Q: The target is a YhcH/YjgK/YiaL family protein: MIVSSLQAWPAQQAAFHPAIRQALAFIASQDFQRFAPGKIDLIPGKLFCLLQEMESVPFAQARPESHKQFIDIQYLISGEERMGVSRAESGCPRVTEDRTPQQDILFWHVEDEETQITLKPGMFAVFFPQDIHRPCCHPRDGERQHIRKAVMKIDRALLEEGL

The starting nanobody, numbered sequentially along its chain, is: EVQLQASGGGFVQPGGSLRLSCAASGALFDNSIIGWFRQAPGKEREFVSAILLLGGTFHYYADSVKGRFTISRDNSKNTVYLQMNSLRAEDTATYYCAWHDLARLSGDYLYWGQGTQVTVSS

Backbone model:
């Protein structure tokens, strides 16, 4: 998992794989104020963007999830979003639902204490396949947010092949 | 006004090679995607290869062509090439080039060239 912002990441570029840098460059080039929710295919089956709009939920109501095929870059456009994060390799989390291969998503039960992060507008998080994340949570208990975010999906194979 | 001219198709035996060209006029290659798609009779159009020009130059290939096809460009001629090696019968299709302006958040390629036929047969 990587957490940063569009303001900070250019000085940190050496820490990012070229495929991740390209996806961040795409996000940085867009004016999201003019776009409706939807899907944008950049490279079919390999690189796409989901523009999402939703209301946050209480932490306990959100479902921990992970992805097998795609790496996520979740960029917050507006609102505030709290996320819980756990390690799939730790052996404590358990898969409760596997929707692959039809959908690239697994749902988990996480009993132990989760690492919590809060994204504010301009911040992003990179989630790799082992990064279990509980998305869409209120930033503070009882504080509902209207969230707008861009989710870049990068085929993990692109990180294994070089660009 | 954007215009794309695809050329270089033809007949070739299995194991042979062809080079497709896509000449663009009125298209700015900066902040864009230039790609190749193909459509065999009775099948849907499928992605073959693309160059993405944003924060650098990036090359993408469909899994079915990776290692056999190479996409490249010539900036001085505003032209994109698809070098197709080790051709197989399943590569037989009409090949189309397309251009997409990354300043527009659209789900599809906005401009398409005329197709060029590639036939791989004994």
């Amino acid at each position: 998992m990587i957490v940063s912002s569009l303001q900070a990441w250019p000085a940190q570029q050496a820490a990012f794989h070229p495929a991740i840098r390209q996806a961040l460059a795409f996000i940085a080039s867009q004016d999201f104020q003019r776009f409706a929710p939807g899907k944008i295919d950049l490279i079919p089956g390999k690189l796409f963007c989901l523009l999402q709009e939703m209301e946050s939920v209480p932490f306990a109501q959100a479902r921990p999830e992970s992805h097998k095929q795609f790496i996520d870059i979740q960029y917050l456009i507006s609102g505030e979003e709290r996320m819980g994060v756990s390690r799939a390799e730790s052996g404590c989390p358990r898969v409760t639902e596997d929707r692959t291969p039809q959908q690239d998503i697994l749902f988990w039960h996480v009993e132990d204490e989760e690492t919590q992060i809060t994204l504010k507008p301009g911040m992003f998080a990179v989630f790799f396949p082992q990064d279990i994340h509980r998305p869409c949570c209120h930033p503070r208990d009882g504080e509902r947010q209207h969230i707008r975010k861009a989710v870049m999906k990068i085929d993990r194979a692109l990180l294994e092949e070089g660009l | 006004e954007v215009q794309l001219q695809a050329s270089g198709g033809g007949f070739v035996q299995p194991g042979g090679s062809l080079r497709l060209s896509c000449a663009a006029s009125g298209a700015l290659f900066d902040n864009s995607i230039i790609g190749w798609f193909r459509q065999a009779p009775g099948k849907e159009r499928e992605f073959v290869s693309a160059i993405l020009l944003l924060g650098g130059t990036f090359h993408y290939y469909a899994d079915s062509v990776k290692g056999r096809f190479t996409i490249s460009r010539d900036n001085s001629k505003n032209t994109v090439y698809l070098q197709m090696n080790s051709l197989r019968a399943e590569d037989t299709a009409t090949y189309y080039c397309a251009w997409h302006d990354l300043a527009r958040l659209s789900g599809d390629y906005l401009y398409w060239g005329q197709g060029t036929q590639v036939t791989v047969s004994s």

A: All structures and binding effects here are computed predictions, not measurements.

Q: The binder's Leu105, in CDR3, rests against the target's Phe26, Gln30, Phe32, Phe35 and Ile40. Can L105R be regarded as beneficial?

A: No, it is predicted to be highly detrimental. No reliable complex emerges, perhaps because this design depends on leucine covering that mostly nonpolar patch.

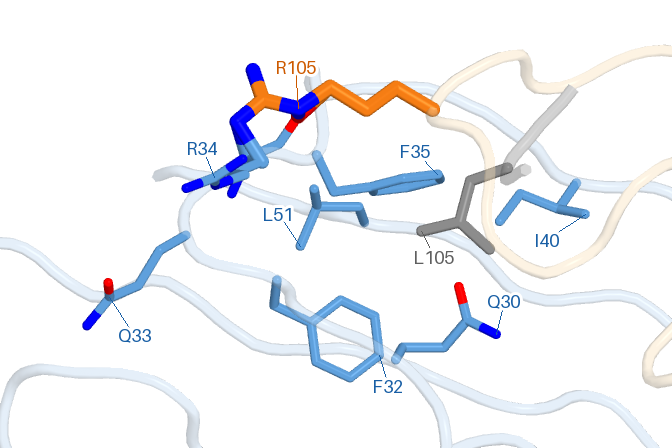
L105R near the target's Gln30, Phe35 and Ile40, with the old side chain gray, the new one orange and target residues blue. In every panel, a dashed line is a polar contact in that particular model; the text goes by what most predictions agree on, which may be fewer bonds.

Q: Leu102, also in CDR3, touches the target's Phe26 and makes a backbone hydrogen bond to Gln30. If we make L102S, do we lose affinity?

A: Yes, predicted affinity falls sharply, with no dependable binding arrangement. Serine is probably too small and polar for this aromatic neighborhood.

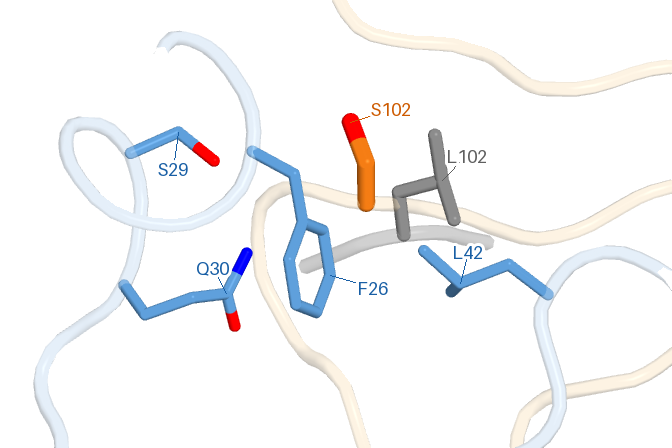
L102S beside the target's Phe26 and Gln30.

Q: Leu52, in CDR2, lies against the target's Gln22. Is the interaction likely to be reinforced by L52W?

A: No, likely badly undermined. The binder finds no convincing placement, suggesting that the large indole ring lacks room.

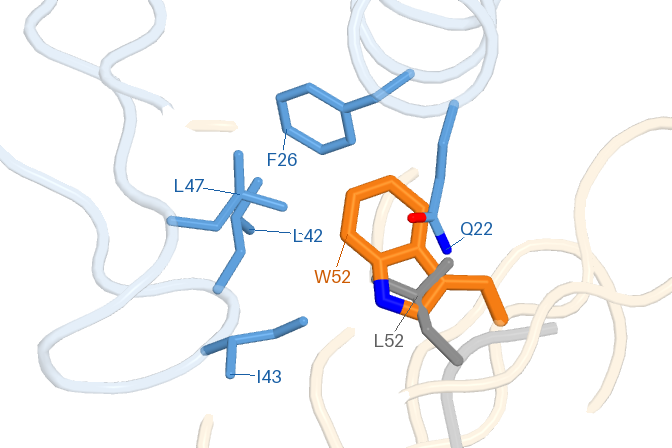
L52W among the target's Gln22, Phe26 and Ile43.

Q: Neither Leu53 in CDR2 nor Gly107 in CDR3 touches the target steadily. Are L53N and G107R together harmful or helpful?

A: Helpful, as modelled, and both enter the working design. Neither new residue makes a steady contact. Elsewhere, the binder's Leu102 loses the target's Phe26, and its Lys66 approaches the target's like-charged Lys46. These changes don't explain the gain, and neither mutation can be credited alone.

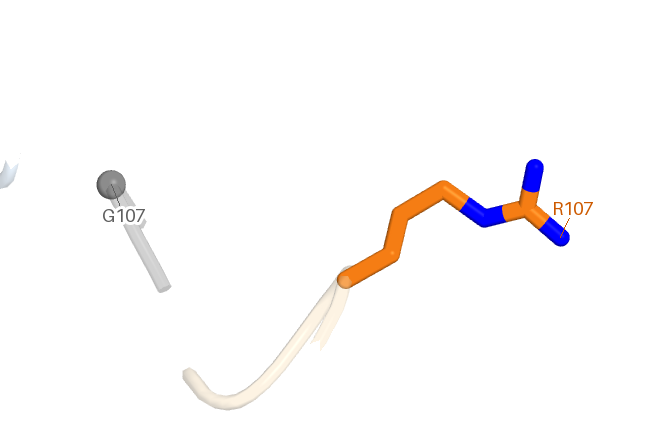
G107R, with the old binder laid onto the new pose and no target residue near enough to draw.

Q: Gly56, in CDR2, only grazes the target's Gln22. Hypothetically, would G56L make binding worse or better?

A: Neither, in the prediction, so glycine stays. Leucine reaches the target's Pro18 and Arg21 and makes a backbone hydrogen bond to Gln22, while the binder's Phe58 picks up the target's Ala19. Extra contacts need not bring an advantage.

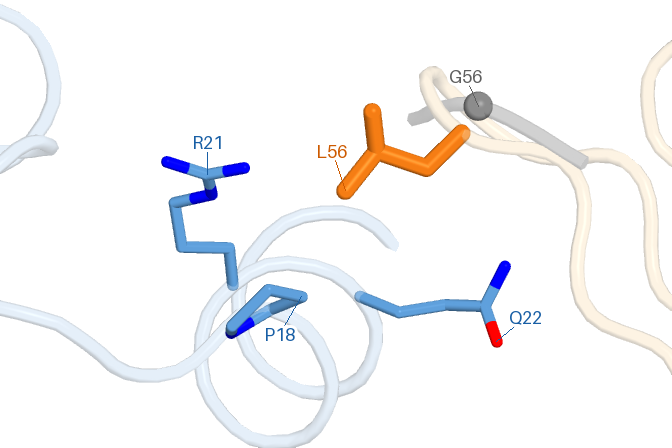
G56L near the target's Pro18, Arg21 and Gln22.

Q: Neighboring Gly55 brushes the target's Ala25. Up, down or flat: how does G55L affect binding?

A: Down, computationally, so it is dropped. Leucine meets the target's Trp9 and Ala25, and the binder's Leu102 regains the target's Phe26. Those contacts don't account for the decline; the loop may need glycine's backbone freedom.

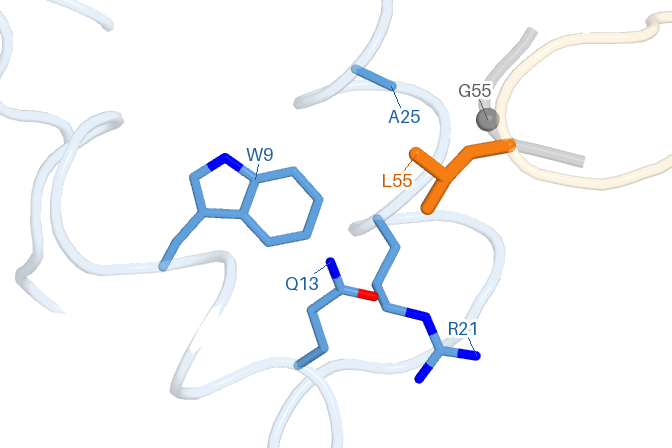
G55L near the target's Trp9 and Ala25.

Q: Ala50, in CDR2, lightly touches the target's Ile43. Can A50S be regarded as beneficial?

A: No, it is predicted to be very detrimental, leaving no trustworthy complex. A hydroxyl may be costly to bury beside that nonpolar side chain.

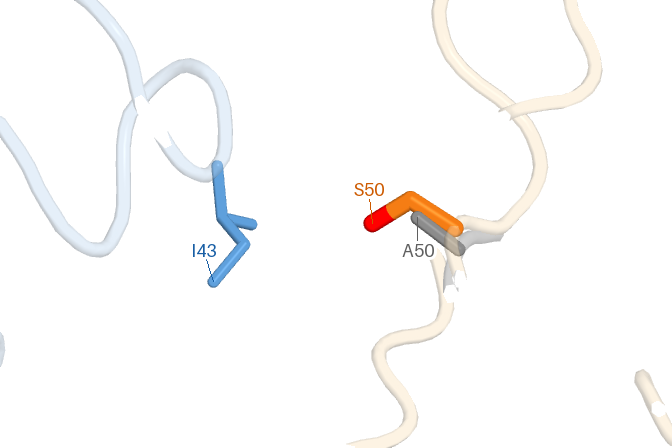
A50S beside the target's Ile43.

Q: Phe58, in CDR2, lies against the target's Pro18 and Gln22. If we make F58I, do we lose affinity?

A: Yes, expected affinity drops steeply, and the binder's position becomes uncertain. Isoleucine is still hydrophobic, so the flat ring probably matters against this target helix.

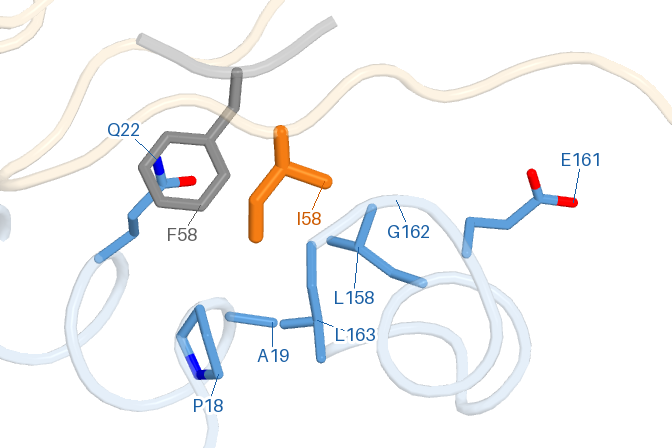
F58I near the target's Pro18, Gln22 and Leu163.

Q: In the working design, Leu105 contacts the target's Phe26, Gln30, Phe35 and Ile40. Is the interaction likely to be reinforced by L105R here?

A: Yes, likely reinforced, and it is carried forward. Arg105 lies along the target's Arg34 and Phe35, despite sharing Arg34's charge. The binder's His100 gains a hydrogen bond to the target's Asp41 backbone, and its Ile33 and Leu54 meet the target's Ile43 and Ser29 respectively, though its Tyr60 loses a hydrogen bond to the target's Gln22.

This mutation was very damaging before L53N and G107R, so its effect depends on context. That pair may let CDR3 settle in a way that accommodates arginine.

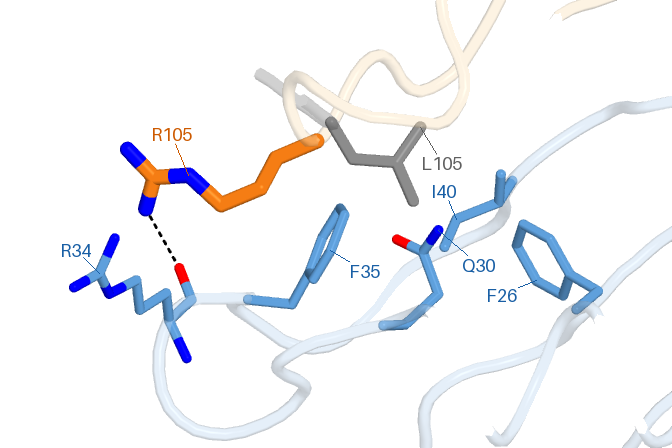
L105R near the target's Arg34 and Phe35.

Q: Gly55 still skims the target's Ala25, and Phe58 covers its Pro18 and Gln22. Are G55S and F58P together harmful or helpful?

A: Very harmful, by prediction, with no credible complex. Proline removes the aromatic ring and constrains the backbone, while serine reduces flexibility. Either could be responsible.

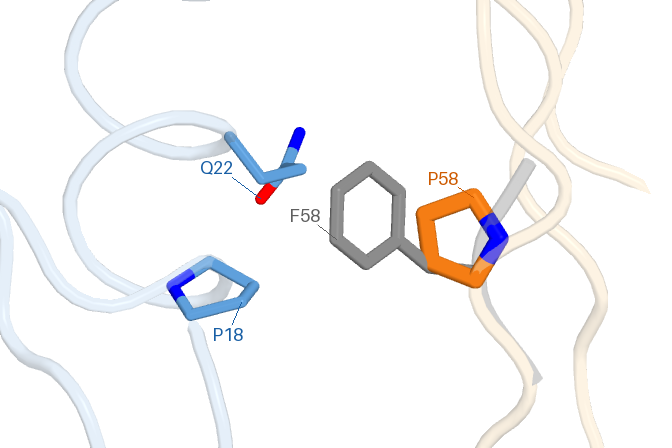
F58P near the target's Pro18 and Gln22, with the variant laid onto the earlier design's pose.

Q: The next round pairs G55D, by the target's Ala25, with R105Y, replacing the arginine against its Arg34 and Phe35. Would binding be worse or better?

A: Far worse, as computed, with no well-defined binding mode. The effects can't be separated, although every variant replacing Gly55 has fared worse.

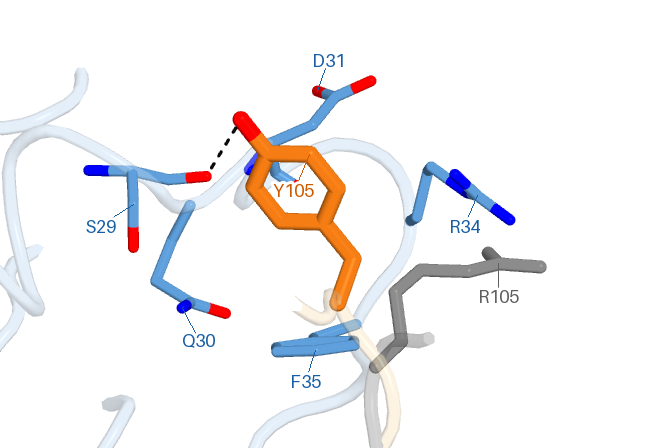
R105Y near the target's Arg34 and Phe35.

Q: Arg107 now touches the target's Phe35, hydrogen-bonds to the Ala36 backbone and pairs backbone to backbone with Asp41. Up, down or flat for R107L?

A: Down, in the model, so arginine stays. Leucine touches only the target's Ile40. The binder's Ile33 and Leu52 lose the target's Ile43, and its His100 loses the bond to the target's Asp41. Arginine's reach and hydrogen bonding apparently help seat CDR3.

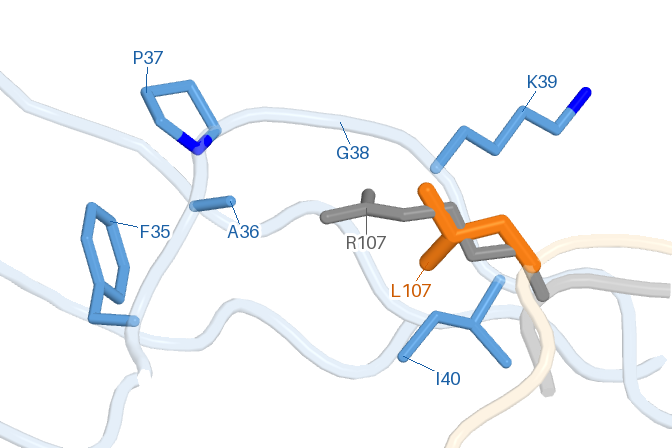
R107L near the target's Phe35, Ala36 and Ile40.

Q: Ala50 remains in faint contact with the target's Ile43. Can A50T be regarded as beneficial?

A: No, it is predicted to be strongly detrimental, without a reliable placement. Like serine, threonine adds bulk and a hydroxyl to what seems a tight, nonpolar spot.

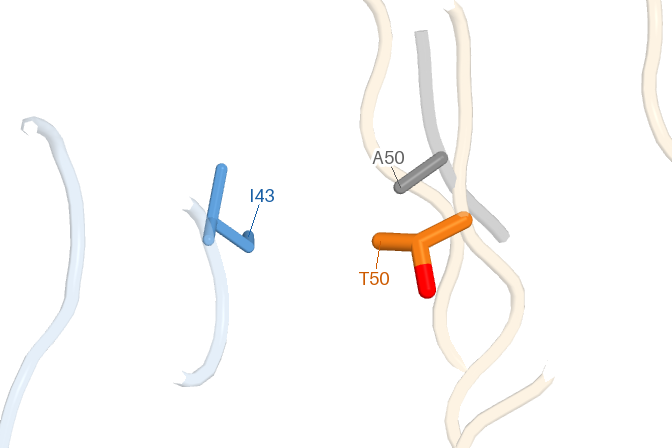
A50T beside the target's Ile43.

Q: Leu52 now contacts the target's Gln22 and Ile43. If we make L52Y, do we lose affinity?

A: Yes, modelled affinity falls a long way, and no convincing complex forms. Together with the tryptophan result, this suggests too little space for a large aromatic.

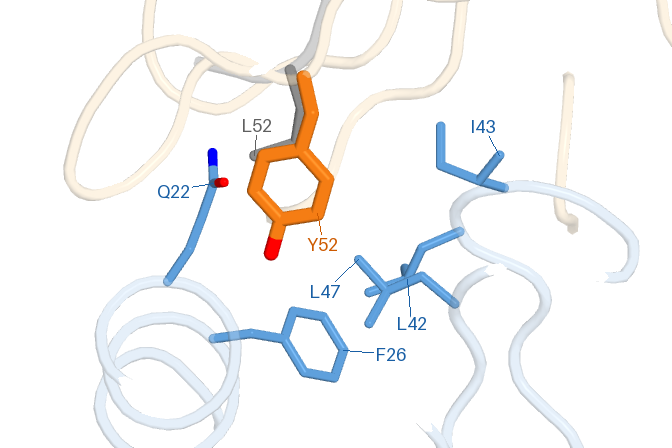
L52Y among the target's Gln22, Phe26 and Ile43.

Q: Leu102 currently touches the target's Phe26 and keeps its backbone hydrogen bond to Gln30. Is the interaction likely to be reinforced by L102F?

A: No, likely left as is, and leucine is retained. Phenylalanine preserves those contacts and adds the target's Leu42. The binder's Arg107 gains the target's Ile40, while its Leu52 loses the target's Ile43. Given the serine result, hydrophobic bulk seems more important here than exact shape.

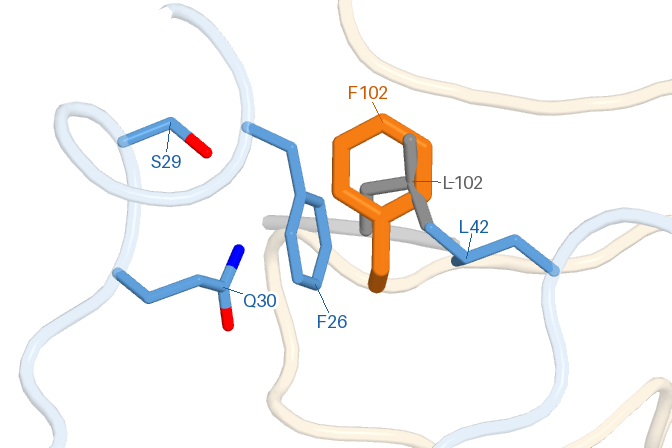
L102F near the target's Phe26, Gln30 and Leu42.

Q: Arg105 lies by the target's Arg34 and Phe35, and Arg107 engages its Phe35, Ala36 and Asp41. Is reverting both, with R105L and R107G, harmful or helpful?

A: Harmful, according to the prediction, so both arginines stay. Leu105 returns to the patch around the target's Phe26, Phe35 and Ile40, but Gly107 merely brushes the target's Lys39. The binder's Tyr60 regains its bond to the target's Gln22, while the contacts that Ile33, Leu54 and His100 gained with L105R disappear. The arginines seem to support a better overall fit together, and L53N alone does not match it.

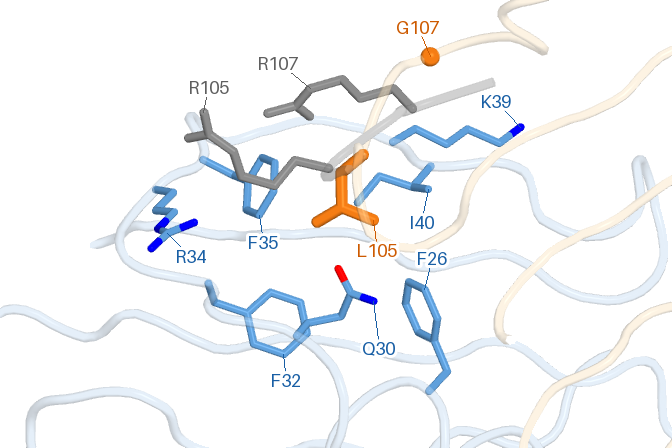
R105L and R107G near the target's Phe26, Arg34, Phe35 and Lys39.

Q: Which design is best overall?

A: The one carrying L53N, L105R and G107R, which is predicted to bind far better than the start and has a confidently modelled interface: EVQLQASGGGFVQPGGSLRLSCAASGALFDNSIIGWFRQAPGKEREFVSAILNLGGTFHYYADSVKGRFTISRDNSKNTVYLQMNSLRAEDTATYYCAWHDLARRSRDYLYWGQGTQVTVSS

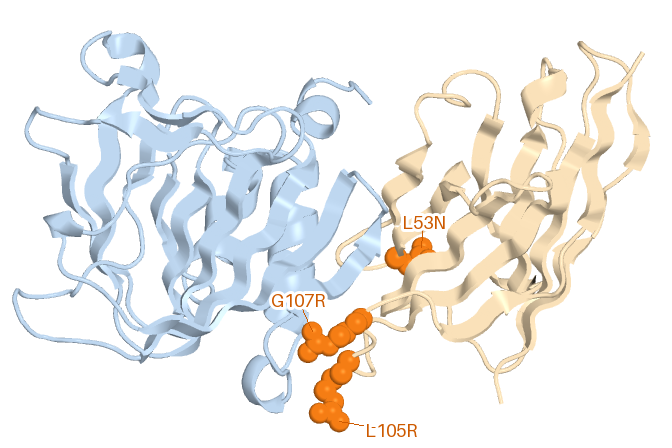
The final complex, with the target pale blue, the binder pale orange and side chains that differ from the start as orange spheres.

Q: What does this target want from a binder?

A: The predictions favor nonpolar coverage of the target's Leu42, Ile43 and Pro44, supplied by binder residues including Ile33, Phe37, Phe47 and Tyr60. The binder's Asp63 and Lys66 add salt bridges to the target's Lys46 and Glu161, though none of these binder positions was varied.

Along the target helix running from Pro18 to Ser29, they favor a binder with an aromatic ring at 58, leucine at 52, and leucine or phenylalanine at 102. Alanine at 50 and glycine at 55 are best kept. In CDR3, they favor arginine at 107, bonding to the target's backbone, and arginine at 105, which helps only with Asn53 and Arg107 already present.

They disfavor hydroxyl side chains at 50, large aromatics at 52, serine at 102 and loss of the ring at 58. Added contacts alone do not guarantee better predicted binding, and a mutation's effect can reverse as the rest of the binder changes.